The starting design is a 65-residue minibinder with two helices and three strands. Its target is a DUF2255 family protein from Herbiconiux, and at the outset the modelling finds no dependable way for the binder to sit on it.

Target sequence: MNGWTADELDAIGASEELEISTLRADGTAHRFVPIWVVGLDGALYIRSSHGPESGWFRRAASAPHVIVRAGGVQREVVLRVAAPSATDIDRAYRDKYAVIGAAWIGDLLSPLASSTTREIVPTA

Starting binder sequence: MDYEELLARARALAPPGHEVEIVEYDPDGNLYVQVERASGEKFRVRINDHSEEEVVERVREELER

Predicted complex (target, then binder):
Amino acid sequence: MNGWTADELDAIGASEELEISTLRADGTAHRFVPIWVVGLDGALYIRSSHGPESGWFRRAASAPHVIVRAGGVQREVVLRVAAPSATDIDRAYRDKYAVIGAAWIGDLLSPLASSTTREIVPTA
Amino acid sequence: MDYEELLARARALAPPGHEVEIVEYDPDGNLYVQVERASGEKFRVRINDHSEEEVVERVREELER
């Protein structure tokens, strides 16, 4: 299930953005949405900056097989509930984005955004 | 605003090898015309609170840089 290669983890972790596309029932992709992504202990995590009511997150929560692309990597993944604590994942976001994303990091660390934390896991 | 028309106009400005899409940037929640140049470099022009003409002109300006 958790099938990221070390090279993929490095490329995605170094990328400022990850683009996510939810899938329609017929398998066609919705418009990509650039979001933020963090790595922690060999896994990758995402959040909806503005909480669970965002369009892309609502679609992903109901149909959790999605396409992601970042740093030259594109994979089909499934979203699942994150096992690490919110504190550990918050630290990962601060480490990556507190300087380059200062204008937006506060929303990403809010309780509303934190409640949407998901691991992205390659399907194989 | 008619996003299909906006996208068509932006695509008409872009040289061959460029990719033009409309994206929602999750951190600020705004919509953008995103252009990926043939080189792989990207730029974004914000749609929110601008007229279609303003967006198209800004895309043109960025393409000419």
């Amino acid at each position: 299930m958790n099938g990221w290669t070390a090279d993929e983890l490095d490329a995605i972790g170094a990328s400022e953005e990850l683009e996510i596309s939810t899938l329609r029932a017929d398998g066609t992709a919705h418009r990509f949405v650039p979001i933020w992504v963090v790595g922690l202990d060999g896994a990758l995590y995402i959040r909806s900056s503005h909480g669970p009511e965002s369009g892309w997150f609502r679609r992903a929560a109901s149909a959790p097989h999605v396409i992601v692309r970042a740093g030259g990597v594109q994979r089909e993944v499934v979203l699942r509930v994150a096992a690490p604590s919110a504190t550990d994942i918050d630290r990962a976001y601060r480490d990556k984005y507190a300087v380059i994303g200062a204008a937006w990091i506060g929303d990403l660390l809010s309780p509303l955004a934190s409640s949407t934390t998901r691991e992205i896991v390659p399907t194989a | 605003m008619d996003y299909e028309e906006l996208l068509a106009r932006a695509r008409a400005l872009a040289p061959p090898g460029h990719e033009v899409e409309i994206v929602e940037y999750d951190p600020d929640g705004n919509l953008y015309v995103q252009v990926e140049r043939a080189s792989g470099e990207k730029f974004r022009v914000r749609i929110n609170d601008h007229s279609e003409e303003e967006v198209v002109e800004r895309v043109r300006e960025e393409l000419e840089r």

All structures and binding outcomes here are computed, so laboratory measurements could tell a different story. Each mutant is made from the current lead, meaning the best design so far, and is compared with it. Replacements are always in the binder, and the starting design is the first lead.

## Mutant 1: position 27

The first replacement is P to F at position 27, in a loop where the proline has no established target partner. Following this replacement, the binder is predicted to bind about as strongly as before, so the lead is unchanged.

F27 is modelled against the target's W36, S49, W104 and L108, with its backbone hydrogen-bonded to target H50. An aromatic ring suits such largely hydrophobic surroundings, but plausible contacts do not guarantee a gain.

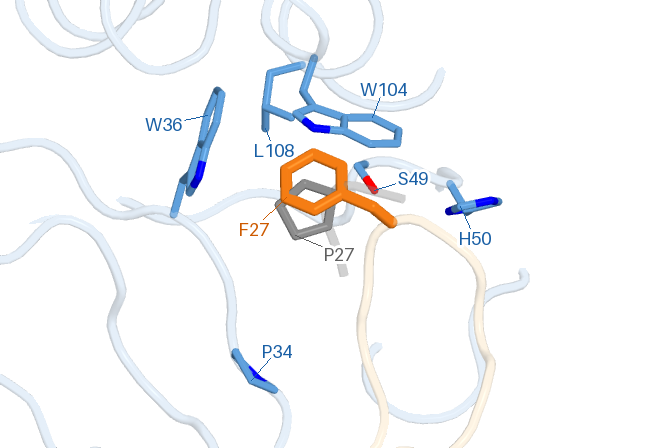
P to F at position 27, with the old side chain gray, the new one orange, and target residues including W36, W104 and L108 blue. In every panel, a dashed line is a polar contact in that particular model; the discussion ignores those that don't recur across predictions.

## Mutant 2: positions 24, 28 and 42

This mutant combines E to Q at position 24 in the first strand, D to N at position 28 in the loop, and K to M at position 42 in the third strand. None has an assignable contact beforehand. For this binder, the combination is predicted to hinder binding. Three charges are removed, but the placement stays uncertain, leaving the loss unexplained.

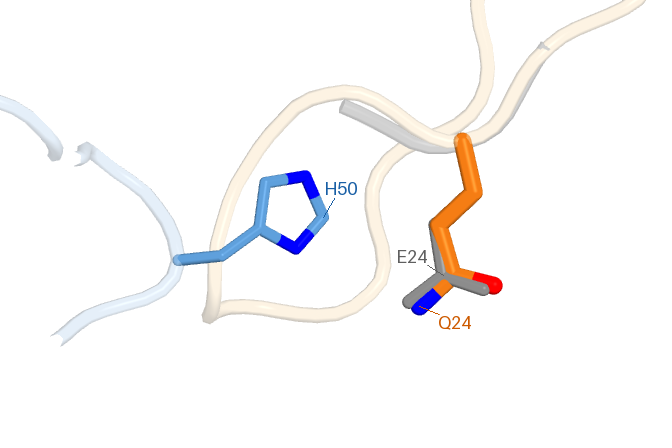
E to Q at position 24 near target H50, with the old binder laid onto the new pose.

## Mutant 3: position 42

K to N at position 42 trades the long, charged lysine, which has no known partner, for a short amide. The replacement has essentially no effect on predicted binding and is not kept. The binder still lacks a reliable docking position.

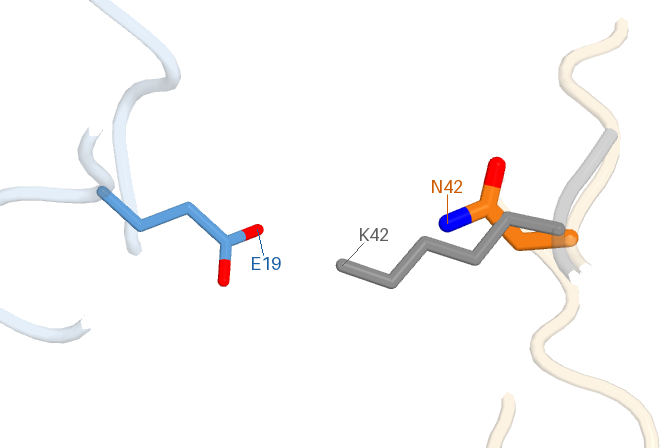
K to N at position 42, shown with target E19.

## Mutant 4: position 26

D to N at position 26 neutralizes a loop aspartate whose contacts are undefined. What happens to predicted binding is that it goes down. The two side chains are similar in shape, so the carboxylate itself may matter, although no trustworthy pose shows how.

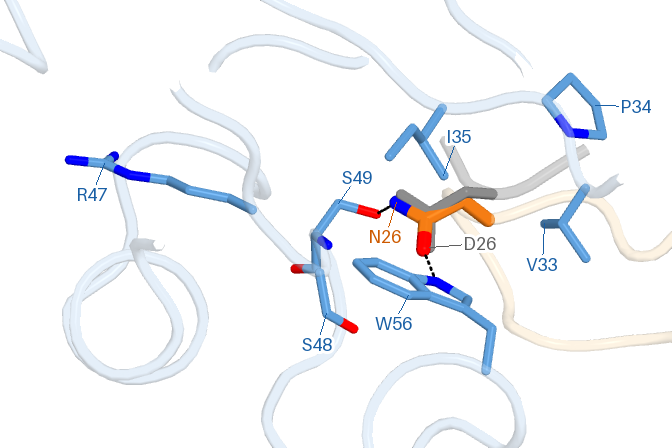
D to N at position 26, shown with target P34, I35, S49 and W56.

## Mutant 5: position 28

D to Q at position 28 puts a longer, neutral side chain in place of another loop aspartate with no settled contacts. Against the target, the Q28 form is predicted to perform worse than the current lead. Its placement is too uncertain to supply a reason.

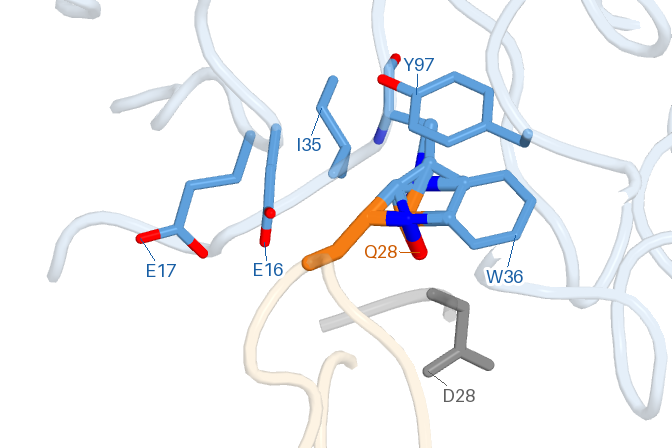
D to Q at position 28 near target E17, I35 and W36, with the old binder laid onto the new pose.

## Mutant 6: position 29

G to K at position 29 adds a side chain at the start of the second strand, where glycine has no defined partner. Basically, this replacement pushes predicted binding upward, and the mutant becomes the current lead.

The binder now has a credible pose, with K29 lying against target H50. The long hydrocarbon stem of lysine probably gives the histidine ring a surface that glycine cannot offer.

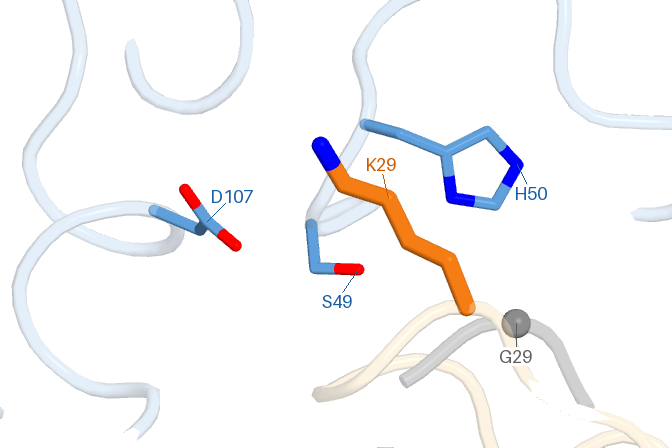
G to K at position 29, shown with target S49, H50 and D107.

## Mutant 7: positions 25, 26 and 44

The replacements are Y to L at position 25, D to R at position 26 and R to Q at position 44. In the lead, Y25 in the first strand touches target E17 and P34 and hydrogen-bonds to W36. D26 pairs its backbone with target P34, rests on I35, and hydrogen-bonds to S49 and W56. R44, in the third strand, forms a salt bridge with target E17.

Following these replacements, the binder is predicted to bind much more weakly, and its pose becomes unreliable. Arginine seems ill suited to the aspartate's hydrogen-bond network, but any of the three changes could contribute.

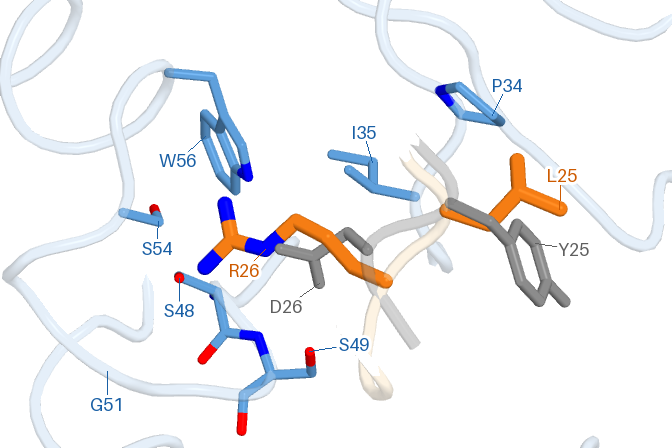
D to R at position 26 and Y to L at position 25 near target P34, S49 and W56, with the mutant laid onto the lead's pose.

## Mutant 8: position 27

P to F at position 27 returns, now alongside K29. Here the proline touches target W36 and W104. For this binder, the replacement is predicted to be roughly binding-neutral, and it is not carried forward.

F27 keeps those partners, adds target S49 and L108, and makes a backbone hydrogen bond to H50. Binder residues 22 to 24 also engage target R31 and F32. However, Y25 loses target E17 and W36, and the D26 backbone loses its bond to target S49, so gains and losses may cancel.

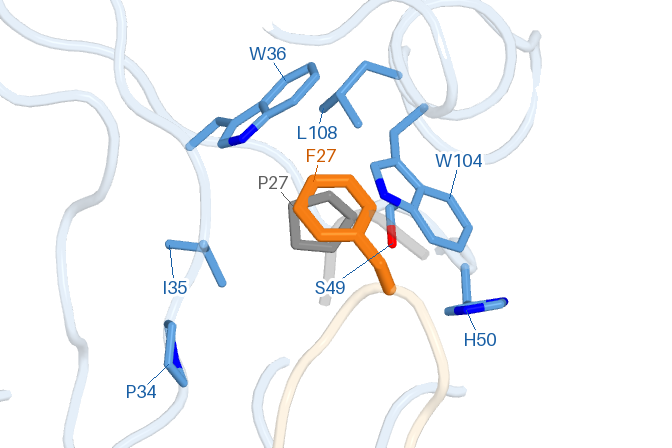
P to F at position 27, shown with target W36, S49, H50, W104 and L108.

## Mutant 9: positions 26, 27 and 44

This mutant has D to F at position 26, P to G at position 27 and R to N at position 44. The old residues supply, respectively, hydrogen bonds around target S49, contact with target W36 and W104, and the salt bridge to target E17. Together the replacements greatly weaken predicted binding, and no clear pose survives. Lost polar bonds and a floppier loop are both plausible causes.

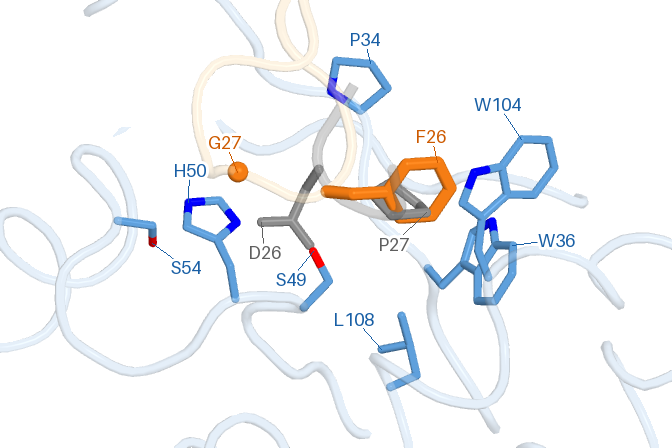
D to F at position 26 and P to G at position 27 near target W36, S49 and W104, with the mutant laid onto the lead's pose.

## Mutant 10: positions 25, 27 and 29

Here Y to W at position 25 joins P to F at position 27 and K to Q at position 29. Beforehand, Y25 meets target E17, P34 and W36, P27 meets target W36 and W104, and K29 meets target H50. What happens to predicted binding is that it goes up sharply, making this the current lead.

W25 hydrogen-bonds to target E17 and lies against P34 and W104. F27 occupies the same patch as in mutant 8, and Q29 stays on target H50. Binder I22 and V23 gain contact with target R31 and F32, and E24 pairs backbones with that F32, while D28 leaves target W104. The larger rings probably cover the hydrophobic surface better, though this mutant alone cannot apportion credit.

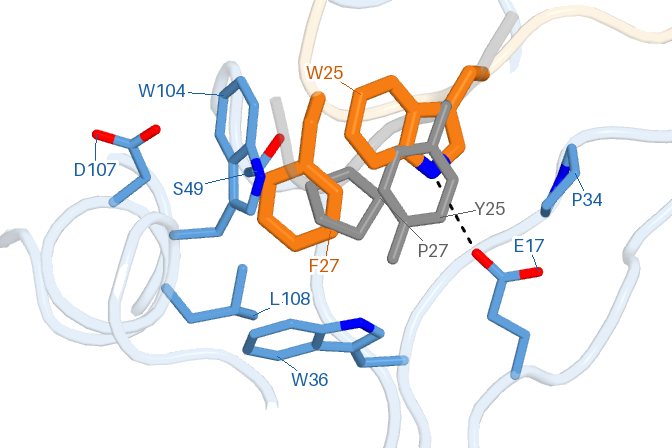
P to F at position 27 and Y to W at position 25, shown with target E17, P34, W36, W104 and L108.

## Mutant 11: position 29

Q to K at position 29 restores lysine where glutamine touches target H50. Against the target, the K29 form is predicted to perform on a par with the current lead, so Q29 stays.

Lysine also rests on target H50, suggesting that reach matters more than positive charge. This mutant differs from mutant 8 only in having W25, which points to the tryptophan as the source of the large gain, at least when F27 is present.

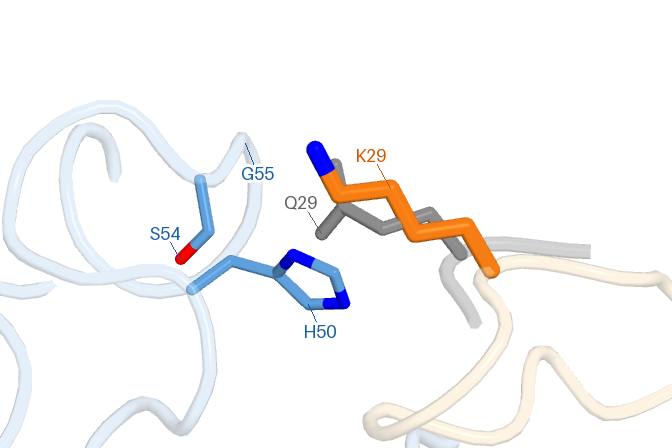
Q to K at position 29, shown with target H50, S54 and G55.

## Mutant 12: position 29

Q to D at position 29 makes the partner of target H50 shorter and acidic. Basically, the replacement pushes computed binding downward.

D29 instead touches target S54 and hydrogen-bonds to the backbone of G55. Binder W25 loses target E17 and P34, and D26 loses its backbone pairing. New contacts, including a salt bridge from E24 to target R59, apparently do not make up for this shift.

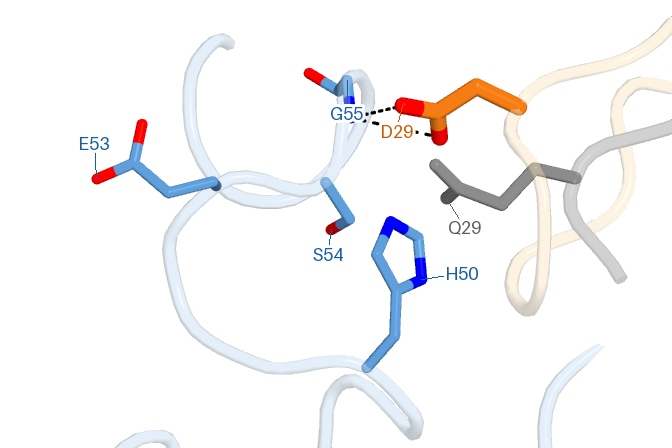
Q to D at position 29, shown with target H50, E53, S54 and G55.

## Mutant 13: positions 23 and 44

V to F at position 23 accompanies R to D at position 44. V23, in the first strand, sits against target F32 and P34, while R44 touches the same proline and pairs with target E17. Following these replacements, the binder is expected to bind far more weakly, with no dependable pose. D44 may repel target E17 and F23 may crowd the strand, but the effects cannot be separated.

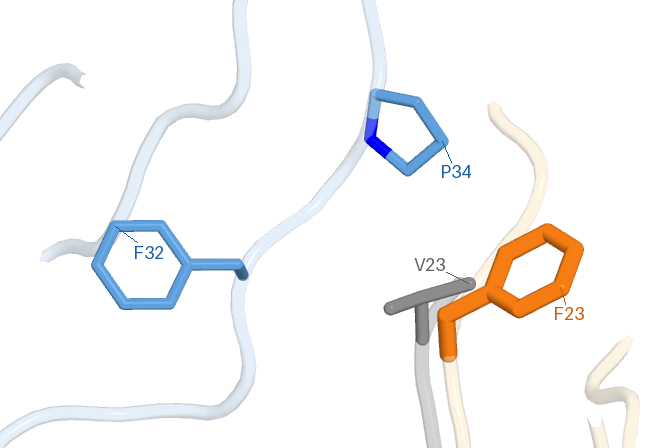
V to F at position 23, shown with target F32 and P34.

## Mutant 14: positions 26, 29 and 49

The replacements are D to S at position 26, Q to G at position 29 and D to G at position 49. D26 bonds to target P34, S49, H50 and W56, Q29 leans on target H50, and the binder's loop residue D49 has no lasting contact. For this binder, the set is predicted to hinder binding severely. The placement becomes uncertain, perhaps because neighbouring holds on one target loop are disturbed together.

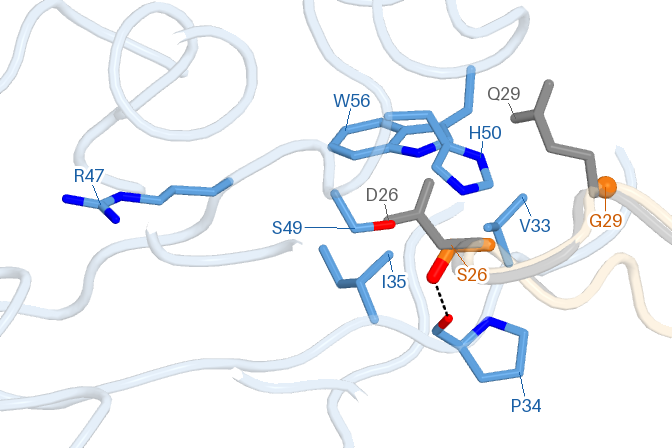
D to S at position 26 and Q to G at position 29, shown with target P34, S49, H50 and W56.

## Mutant 15: positions 22, 24 and 34

This mutant carries I to L at position 22, E to L at position 24 and Q to R at position 34. I22 touches target R31, E24 pairs backbones with target F32, and Q34, in the second strand, hydrogen-bonds to target E19.

The combination greatly weakens modelled binding and leaves the pose unresolved. Arginine might seem a natural partner for target E19, and leucine can still make backbone bonds, so the old contacts offer no clear explanation.

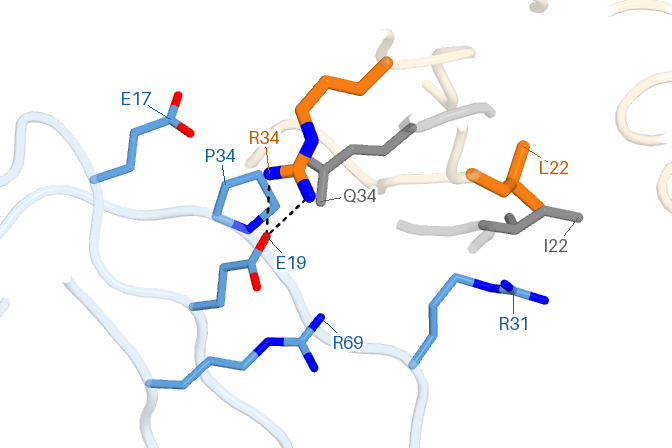
Q to R at position 34 and I to L at position 22, shown with target E17, E19, R31 and R69.

## Mutant 16: position 29

Q to G at position 29, now on its own, removes the side chain lying on target H50. What happens to predicted binding is that it drops steeply. Glycine keeps no consistent contact with the target. This supports the inference that the position needs to reach target H50, as lysine and glutamine do and aspartate does not. Glycine's flexibility may add to the cost.

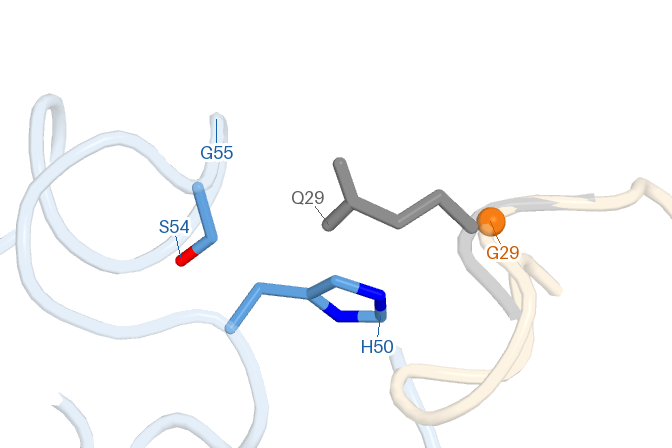
Q to G at position 29, shown with target H50, S54 and G55.

## Mutant 17: positions 26, 27 and 56

D to E at position 26 comes with F to H at position 27 and V to I at position 56. D26 holds the network around target S49, F27 lies on target W36, S49, W104 and L108, and V56, in the binder's second helix, has no regular partner. Against the target, this form is predicted to perform far worse than the current lead.

E26 still hydrogen-bonds to target S49 and W56 and adds S48, but loses the backbone pairing with P34. H27 keeps both target tryptophans, hydrogen-bonding to W36, but gives up S49 and L108. I56 stays out of contact. The longer acid or the more polar ring could be responsible, so even conservative changes deserve caution.

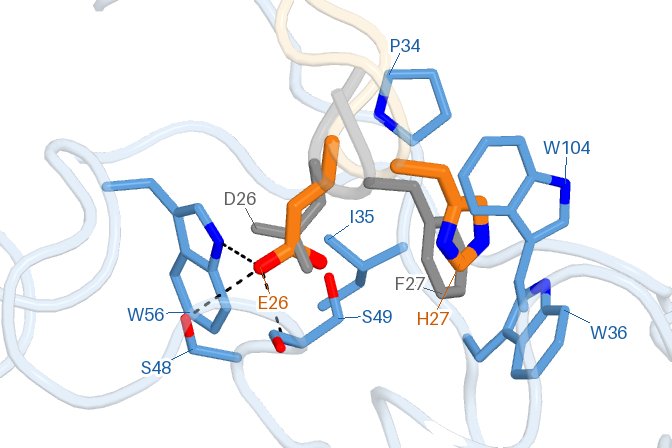
D to E at position 26 and F to H at position 27, shown with target W36, S48, S49, W56 and W104.

## Mutant 18: positions 19 and 51

E to R at position 19, in the first strand, is paired with S to T at position 51, in a loop. Neither old residue has a persistent target contact. Basically, the pair pushes predicted binding upward, and both replacements pass into the current lead.

The contacts do not explain this gain. T51 does not engage the target, and R19 lies near the like-charged target R69, which would ordinarily be unfavorable.

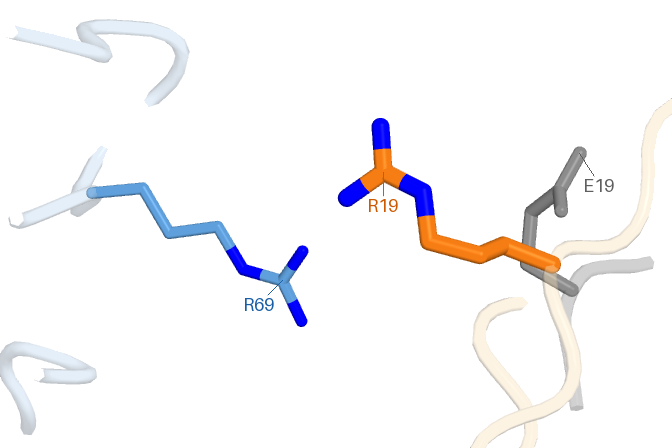
E to R at binder position 19, shown with target R69.

## Mutant 19: positions 24, 25 and 27

The replacements are E to Y at position 24, W to S at position 25 and F to A at position 27. E24 pairs with the backbone of target F32, W25 meets target E17, P34 and W104, and F27 covers the patch around target W36 and L108. Following these replacements, the binder is predicted to bind far more weakly and can no longer be placed reliably. Removing both rings is the likely cause, although Y24 may contribute.

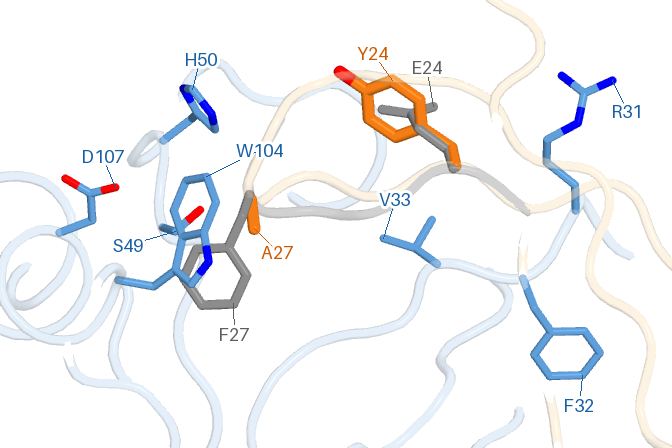
F to A at position 27 and E to Y at position 24 near target F32, H50 and W104, with the mutant laid onto the lead's pose.

## The resulting design

The best design overall is mutant 18: MDYEELLARARALAPPGHRVEIVEWDFDQNLYVQVERASGEKFRVRINDHTEEEVVERVREELER

Relative to the start, it carries E to R at position 19, Y to W at position 25, P to F at position 27, G to Q at position 29 and S to T at position 51. Its predicted binding is far better, and its interface is modelled with confidence.

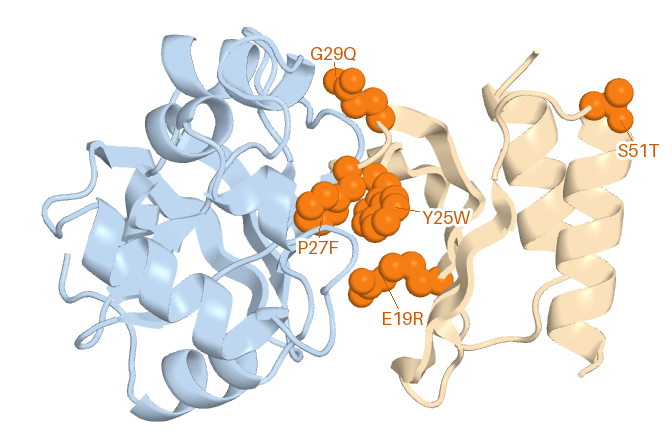
The whole final complex, with the target pale blue, the binder pale orange, and side chains that differ from the start as orange spheres.

## What this target wants from a binder

The predictions favor a binder whose first strand and following loop run along target residues 31 to 35, with binder positions 24 and 26 making backbone hydrogen bonds to target F32 and P34. Binder I22, V23 and L31 line this stretch with aliphatic side chains. Polar contacts flank it, linking R44 to target E17, Q34 and K42 to target E19, and E21 to target R69. The individual worth of these supporting contacts is not established.

The heart of the modelled interface is binder positions 25, 26, 27 and 29. Position 25 favors tryptophan, which spans target P34 and W104 while hydrogen-bonding to E17. Position 26 favors aspartate, a short acceptor for hydrogen bonds from target S49 and W56. Phenylalanine at position 27 suits target W36, W104 and L108 in company with W25, though it brings no predicted gain alone. Position 29 favors a side chain long enough to lie on target H50, with glutamine and lysine about equal.

The predictions disfavor glycine or aspartate at position 29, and every mutant that replaces D26 fares worse. Combinations that strip the rings from positions 25 and 27, or give up the salt bridge from R44, are also predicted to bind much more weakly, although the blame within them cannot be assigned to one replacement.